# Designing a minibinder for carrot histidine-containing phosphotransfer protein 1

Target, from Daucus carota subsp. sativus: MELFQMQKRYIEYNASMFREGYFDDQFKQLQQLQYGGSPGFVAEVVSMYLADSDSLFNVLTAAMDEEPKDFKKMDGYAHKIKGSSAGVGAQRVRDACIAFRGFCDEQNAEECMRCLVQAKQEYAIGKDKLHHLLMLERQIVEAGGIVPLLHLM

Starting binder: MKVELDVLVKLLKEALLEDAEGFKKLLKELEYAQENNFSKEEIKKIVNKYLGKYSDKELKELLKEAFPKETNSFSYIIFKIIKIIRNN

Predicted starting complex, target first:
């Protein structure tokens, strides 16, 4: 595959991630920082985010299975996922965690479970999108190209 | 420097800085700088006023202590942005 075609695929996929609402301007700003002289920054931050989030969703899920429910503990885990999701611009996960925390405040276990299922679904999709984006970036870098910076799409 | 400032301000706001008085003051000055389109040199002076005395290792530890309710990825982004600002 030619470098130009790799860059085009990256641009189109990157644009779809924002169009579909999985990521917001915070993620674009991380890409700008990488382009501006911090090579590998996005991949590094994303790898840390995914490791943190995988662990936090596991412990949050386990906490949700406990009886009696410890809403303060669950709120703490959801806060951590919300903060790291905001940090990388994972908008759908952040928003689902905010909703989950609202129901924790109400001590509404049924709605907390619904929000947790939603948050895990948004995370699974967002994780797959991040993996695919990083694969496209790696292809460009391995071909000796520069990862494009285009926020006009 | 605008992108670095915008990201730093957003993350500091997200963190709910109950435990770190110095970071609350830093945030207020950075918000003012953002509102008034401060220059690169002015923003660097603000960051160095509060954080210039710390090595990279000390800064990493300070950020973990300042944001104990946040993840490693969260504090790492803040660390990298501060490092970029100090080195420019």
């Amino acid at each position: 595959m030619e470098l130009f075609q790799m860059q085009k695929r990256y641009i189109e996929y990157n644009a779809s991630m924002f169009r579909e609402g999985y990521f917001d301007d915070q993620f674009k700003q991380l890409q700008q920082l990488q382009y501006g002289g911090s090579p590998g920054f996005v991949a590094e931050v994303v790898s840390m985010y995914l490791a943190d989030s995988d662990s936090l969703f596991n412990v949050l899920t386990a906490a949700m299975d406990e009886e009696p429910k410890d809403f303060k503990k669950m709120d703490g885990y959801a806060h951590k996922i919300k903060g790291s999701s905001a940090g990388v611009g994972a908008q759908r996960v952040r928003d689902a965690c905010i909703a989950f925390r609202g129901f924790c405040d109400e001590q509404n276990a049924e709605e907390c479970m619904r929000c947790l299922v939603q948050a895990k679904q948004e995370y699974a999709i967002g994780k797959d999108k991040l993996h695919h984006l990083l694969m496209l970036e790696r292809q460009i870098v391995e071909a000796g190209g520069i990862v494009p910076l285009l926020h006009l799409m | 420097m605008k992108v670095e400032l915008d990201v730093l301000v957003k993350l500091l706001k997200e963190a709910l800085l109950e435990d770190a008085e110095g970071f609350k003051k830093l945030l207020k000055e950075l918000e003012y700088a953002q509102e008034n389109n401060f220059s690169k040199e002015e923003i660097k002076k603000i960051v160095n006023k509060y954080l210039g005395k710390y090595s990279d290792k000390e800064l990493k530890e300070l950020l973990k202590e300042a944001f104990p309710k946040e993840t490693n990825s969260f504090s790492y982004i803040i660390f990298k942005i501060i490092k970029i600002i100090r080195n420019n």

All structures and binding outcomes here are computed predictions, with nothing measured.

## Binder helices 1 and 5

True or false: V7A, E70D, Y76D and I81R together weaken the starting binder.

Result: True, predicted binding is far weaker, so the start remains the baseline. Originally, V7 rests on target Q29, E70 hydrogen-bonds to target H79, Y76 lies against target E44, V45 and M48, and I81 meets target L33. The variant has no reliable placement, perhaps because charges replace side chains that pack against nonpolar surface.

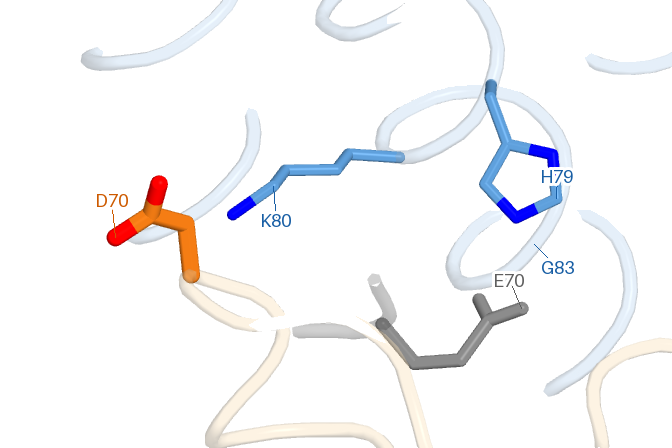
E70D overlaid on the earlier pose near target H79, K80 and G83, with the old side chain gray, the new one orange and target residues blue. The close-ups each come from a single predicted structure, whose polar contacts are dashed; the text goes by what most predictions agree on, which may be fewer bonds.

Is the S73D, I77L, K80V design worse at binding than the baseline?

Result: Yes, it is predicted to be far worse. In the baseline's helix 5, S73 hydrogen-bonds to target D52, I77 fits against target V45 and G87, and K80 touches target F41. No dependable pose emerges for the variant. Aspartate at 73 could repel D52, although the other mutations may contribute.

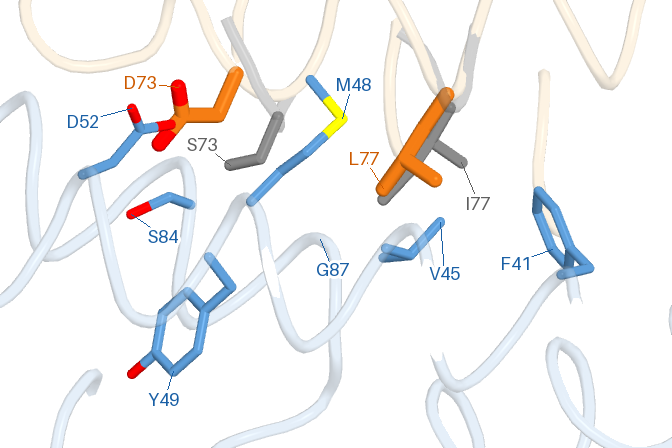
S73D and I77L overlaid on the earlier pose, with target V45, M48, Y49, D52 and G87.

So if I introduce V3Q and S73Y, does binding go down?

Result: Yes, it drops sharply in the prediction, and the pose becomes uncertain. V3 normally offers helix 1 a nonpolar contact with target Q29, Q32 and L33, while S73 nestles against target M48 and Y49. Glutamine may be too polar for the first site, or tyrosine too bulky for the second.

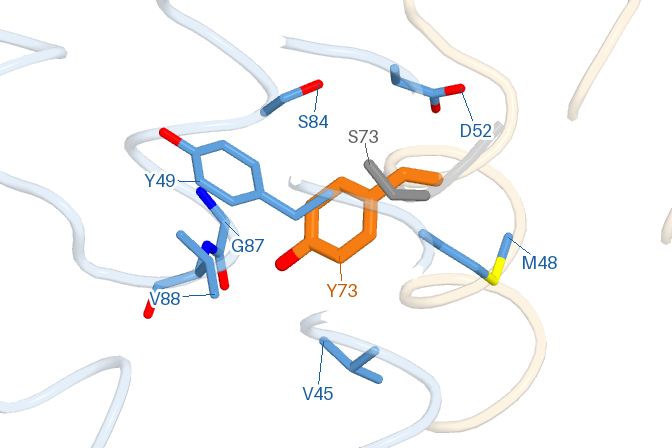
S73Y among target V45, M48, Y49, D52 and S84.

Is combining K10R, K45E, Y76F and K80E an upgrade?

Result: Yes, a predicted upgrade, and this becomes the baseline. K10 only rested on target Q26, whereas R10 also hydrogen-bonds to it and forms a salt bridge with target D24, despite the nearby positive charge of target R94. F76 gives up tyrosine's hydrogen bond to target E44 but extends its packing to F41.

Binder E80 touches target F41 as lysine did, and position 45 in helix 3 has no lasting target contact before or after. The salt bridge and broader aromatic packing are plausible contributors, but neither is tested alone.

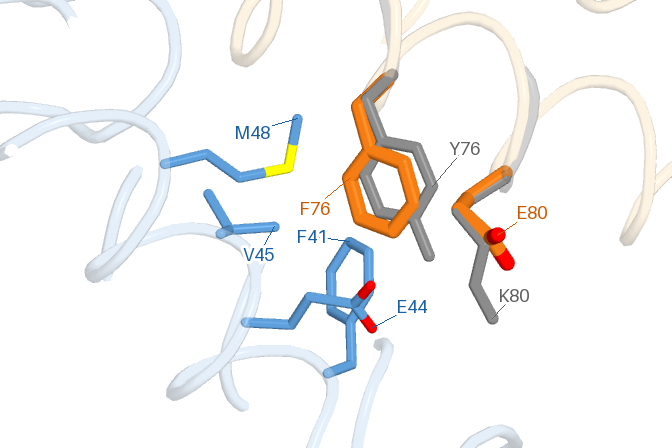
Y76F and K80E beside target F41, E44, V45 and M48.

May I ask whether the E4D, N72D, F74Y design binds less or more avidly than the baseline?

Result: Much less avidly, by prediction, and it cannot be placed with confidence. In the baseline, E4 leans on target L33, the backbone of N72 hydrogen-bonds to target D52, and F74 covers target G83. D72 may bring negative charge too near D52, and tyrosine's hydroxyl may lack room.

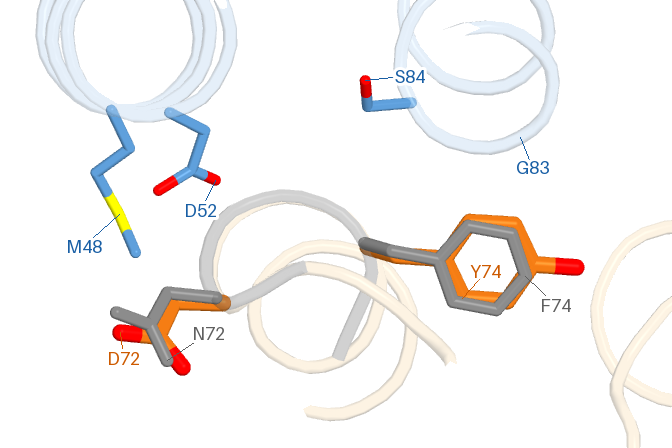
F74Y and N72D near target M48, D52, G83 and S84.

Can you tell me whether R10P with I81L improves or worsens binding?

Result: It greatly worsens predicted binding. P10 loses arginine's contacts with target D24 and Q26, while L81 still meets target L33. Binder E14, L16 and F76 also lose packing against target A86, H79 and F41, respectively. Proline may distort helix 1, which could explain the wider damage.

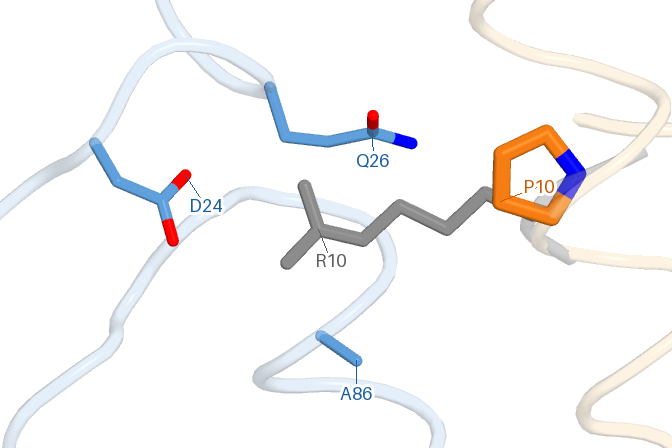
R10P near target D24, Q26 and A86.

## Helix 5 and the loop leading into it

True or false: E70A with E80D makes this a weaker binder.

Result: True, it is modelled as much weaker. A70 loses glutamate's hydrogen bond and packing with target H79, while D80 still touches target F41. Binder L16 also leaves H79, and R10 loses its salt bridge to target D24. New hydrogen bonds from binder positions 71 to 73 to target S84 and D52 apparently do not compensate.

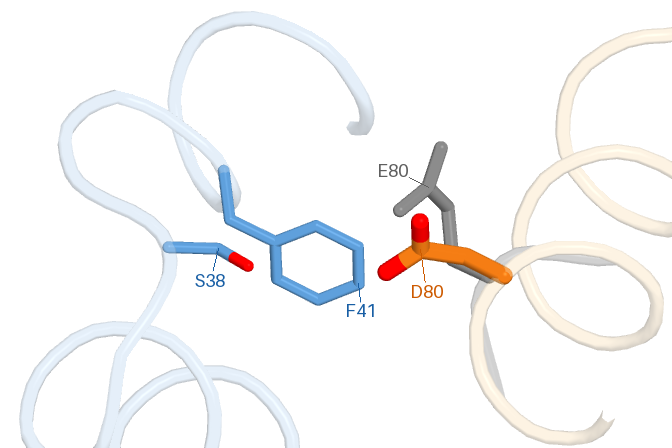
E80D beside target S38 and F41.

Is the E4F, L11Q, F76L design a worse binder than the baseline?

Result: Yes, far worse in the prediction. Position 4 still meets target L33, and position 11 still only grazes target Q26 and G87. L76 retains target E44, V45 and M48 but loses F41, suggesting that the ring's reach matters. Binder V3 also slips off target L33, and E80 gains a hydrogen bond to target S38 while nearing the like-charged E44.

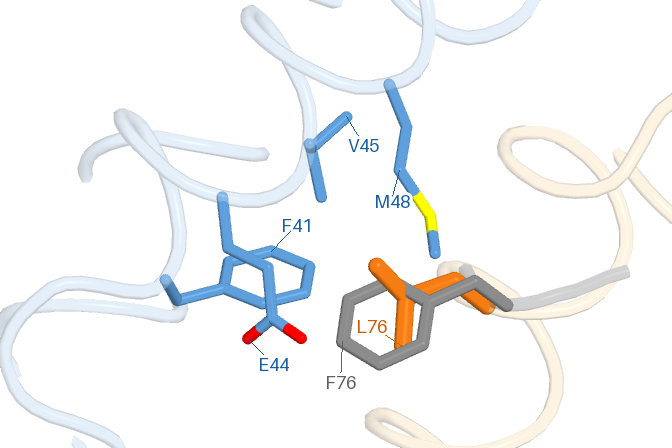
F76L against target F41, E44, V45 and M48.

So if I introduce K69Y, S73V and I81L, does binding go down?

Result: Yes, computed binding drops. V73 adds packing with target V45 and S84 and keeps its backbone bond to target D52, but cannot make serine's side-chain hydrogen bond. That loss may outweigh the extra packing and a new bond from binder T71 to S84. Position 69 still just brushes target H79 and K80, and position 81 stays on target L33.

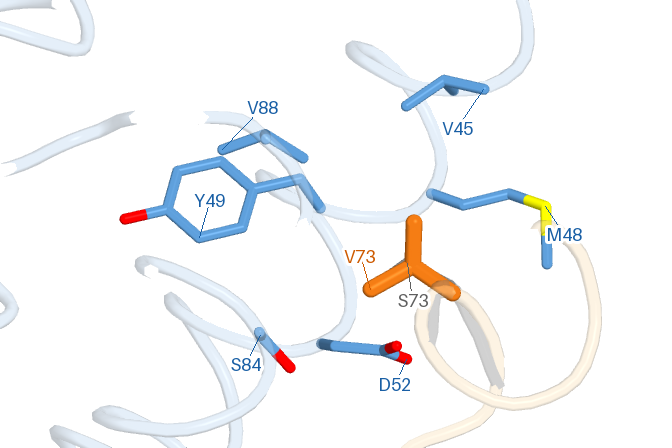
S73V among target V45, M48, Y49, D52 and S84.

Is K69Q with N72M an upgrade?

Result: Yes, the prediction improves, making this the new baseline. Q69 skims target H79 and K80 as lysine did, and M72 keeps the backbone hydrogen bond to target D52. These contacts do not explain the gain, though removing a positive charge near target K80 might help.

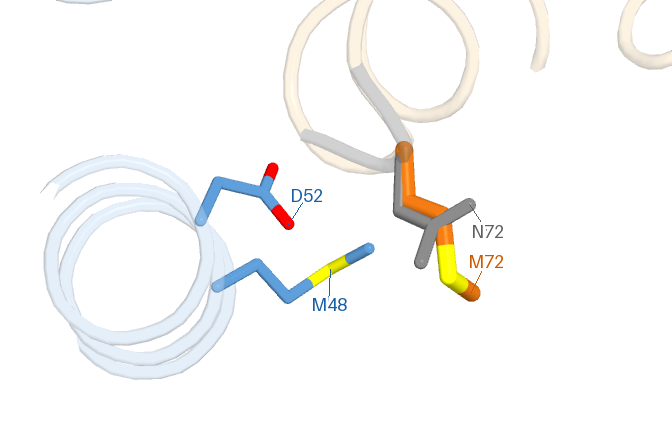
N72M beside target M48 and D52.

Does the design with E4V, M72Y, I77N and I84V bind less or more avidly?

Result: It is expected to bind far less avidly. Y72 trades the backbone bond to target D52 for packing on M48. N77 replaces isoleucine's packing on target V45 and G87 with a hydrogen bond to the G87 backbone, probably a poor exchange in a nonpolar patch. Binder T71 also loses its bond to D52. V4 stays on target L33, and V84 comes only marginally within reach of target S38.

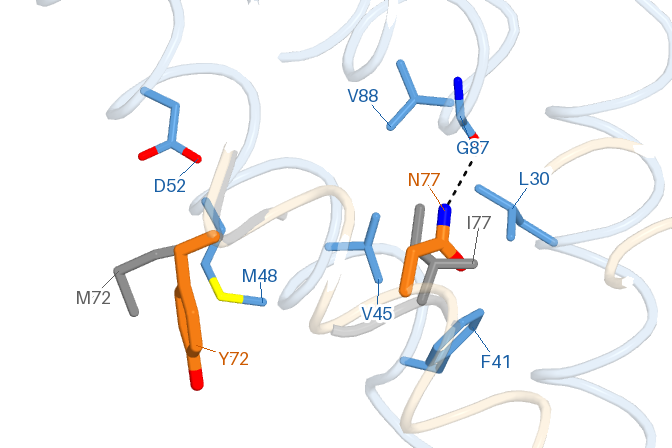
I77N and M72Y with target V45, M48, D52 and G87.

## The loops and the edges of the interface

Do L16A, Q69N, E70A and F76K together improve or worsen binding?

Result: They worsen it in the model. Both loop alanines lose contact with target H79, while position 69 remains peripheral. K76 gains a salt bridge to target E44 and keeps M48, but abandons F41 and V45. The charge pair seems insufficient to repay the combined losses.

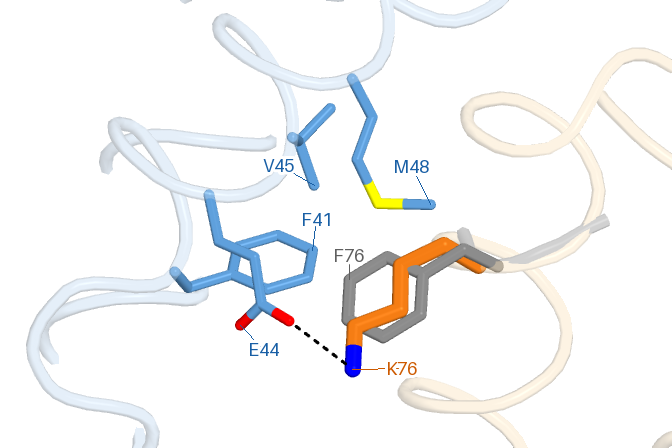
F76K near target F41, E44, V45 and M48.

True or false: G22L, M72N and I81V make the binder weaker.

Result: False, it is predicted to become stronger and takes over as the baseline. The restored N72 keeps the backbone bond to target D52, and V81 touches target L33 more lightly than isoleucine did. Position 22 has no lasting target contact either way, so the interface offers no clear explanation. Replacing glycine with leucine could stabilize binder helix 2.

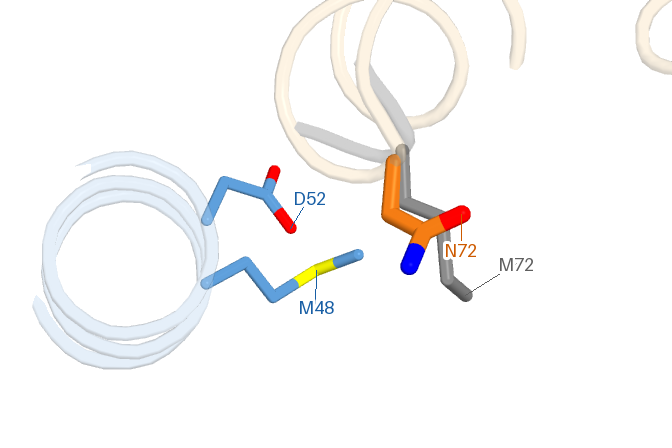
M72N next to target M48 and D52.

Is the D19N, Q69G design worse at binding than the baseline?

Result: No, it is predicted to be about equivalent, and the baseline stays. Loop position 19 makes no persistent target contact in either form, and G69, like glutamine, only skirts target H79 and K80. Neither side chain seems to carry much of the interface.

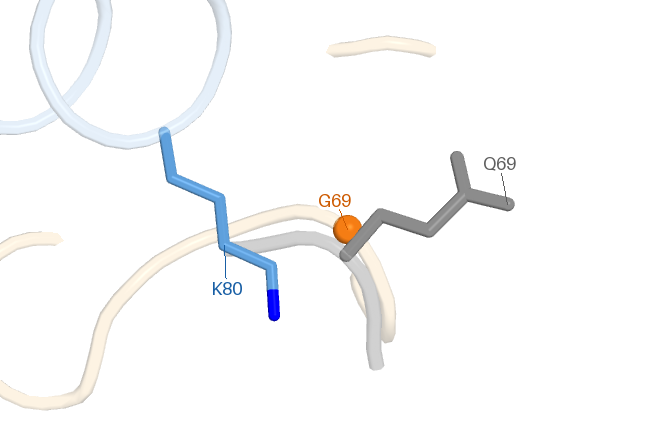
Q69G near target K80.

So if I introduce D6Q, E70V, F74H and V81W, does binding go down?

Result: Yes, predicted binding falls steeply. V70 loses target H79, Q6 loses a faint contact with target Q29, and H74 still covers target G83. W81 packs against target Q29 and L33, while binder V3 loses both of these and Q32. The large indole may displace helix 1, though its effect is not isolated.

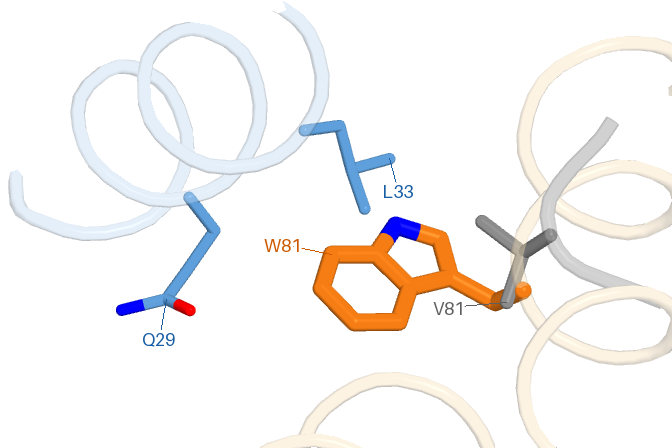
V81W against target Q29 and L33.

## The whole interface

The best design carries K10R, G22L, K45E, K69Q, Y76F, K80E and I81V. It is predicted to bind far better than the start, with a confidently modelled interface.

Final binder: MKVELDVLVRLLKEALLEDAELFKKLLKELEYAQENNFSKEEIKEIVNKYLGKYSDKELKELLKEAFPQETNSFSFIIFEVIKIIRNN

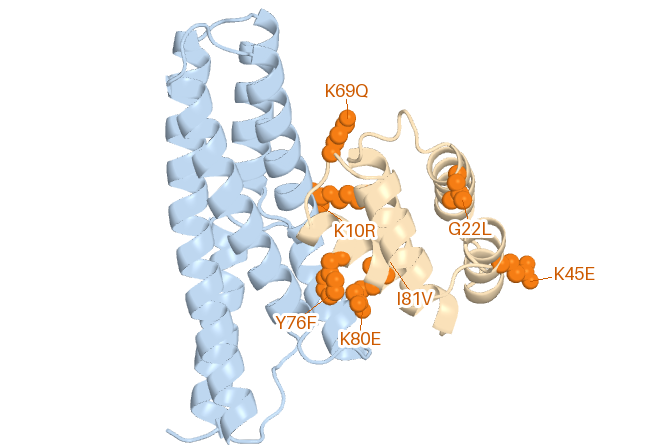
The final complex, with the target pale blue, the binder pale orange and side chains that differ from the start as orange spheres.

## What this target wants

Because mutations come in groups, preferences at single positions are inferences. In helix 5, the predictions favor phenylalanine at 76 across target F41, E44, V45 and M48, isoleucine at 77 against V45 and G87, and phenylalanine at 74 over G83. Beside them, they favor a small hydroxyl-bearing S73, which joins T71 and the backbone of position 72 in hydrogen-bonding to target D52.

In helix 1, they favor nonpolar V3 and V7 against the target's Q29 to L33 stretch, R10 paired with target D24, and E14 paired with target K82 and R94. In the loops, L16 and E70 hold target H79, and every design replacing E70 fares worse. Positions 19 and 69 appear more tolerant.

The predictions argue against acidic side chains near target D52, polar or charged replacements at binder 76 and 77, proline in helix 1, and bulky side chains at 73 or 81.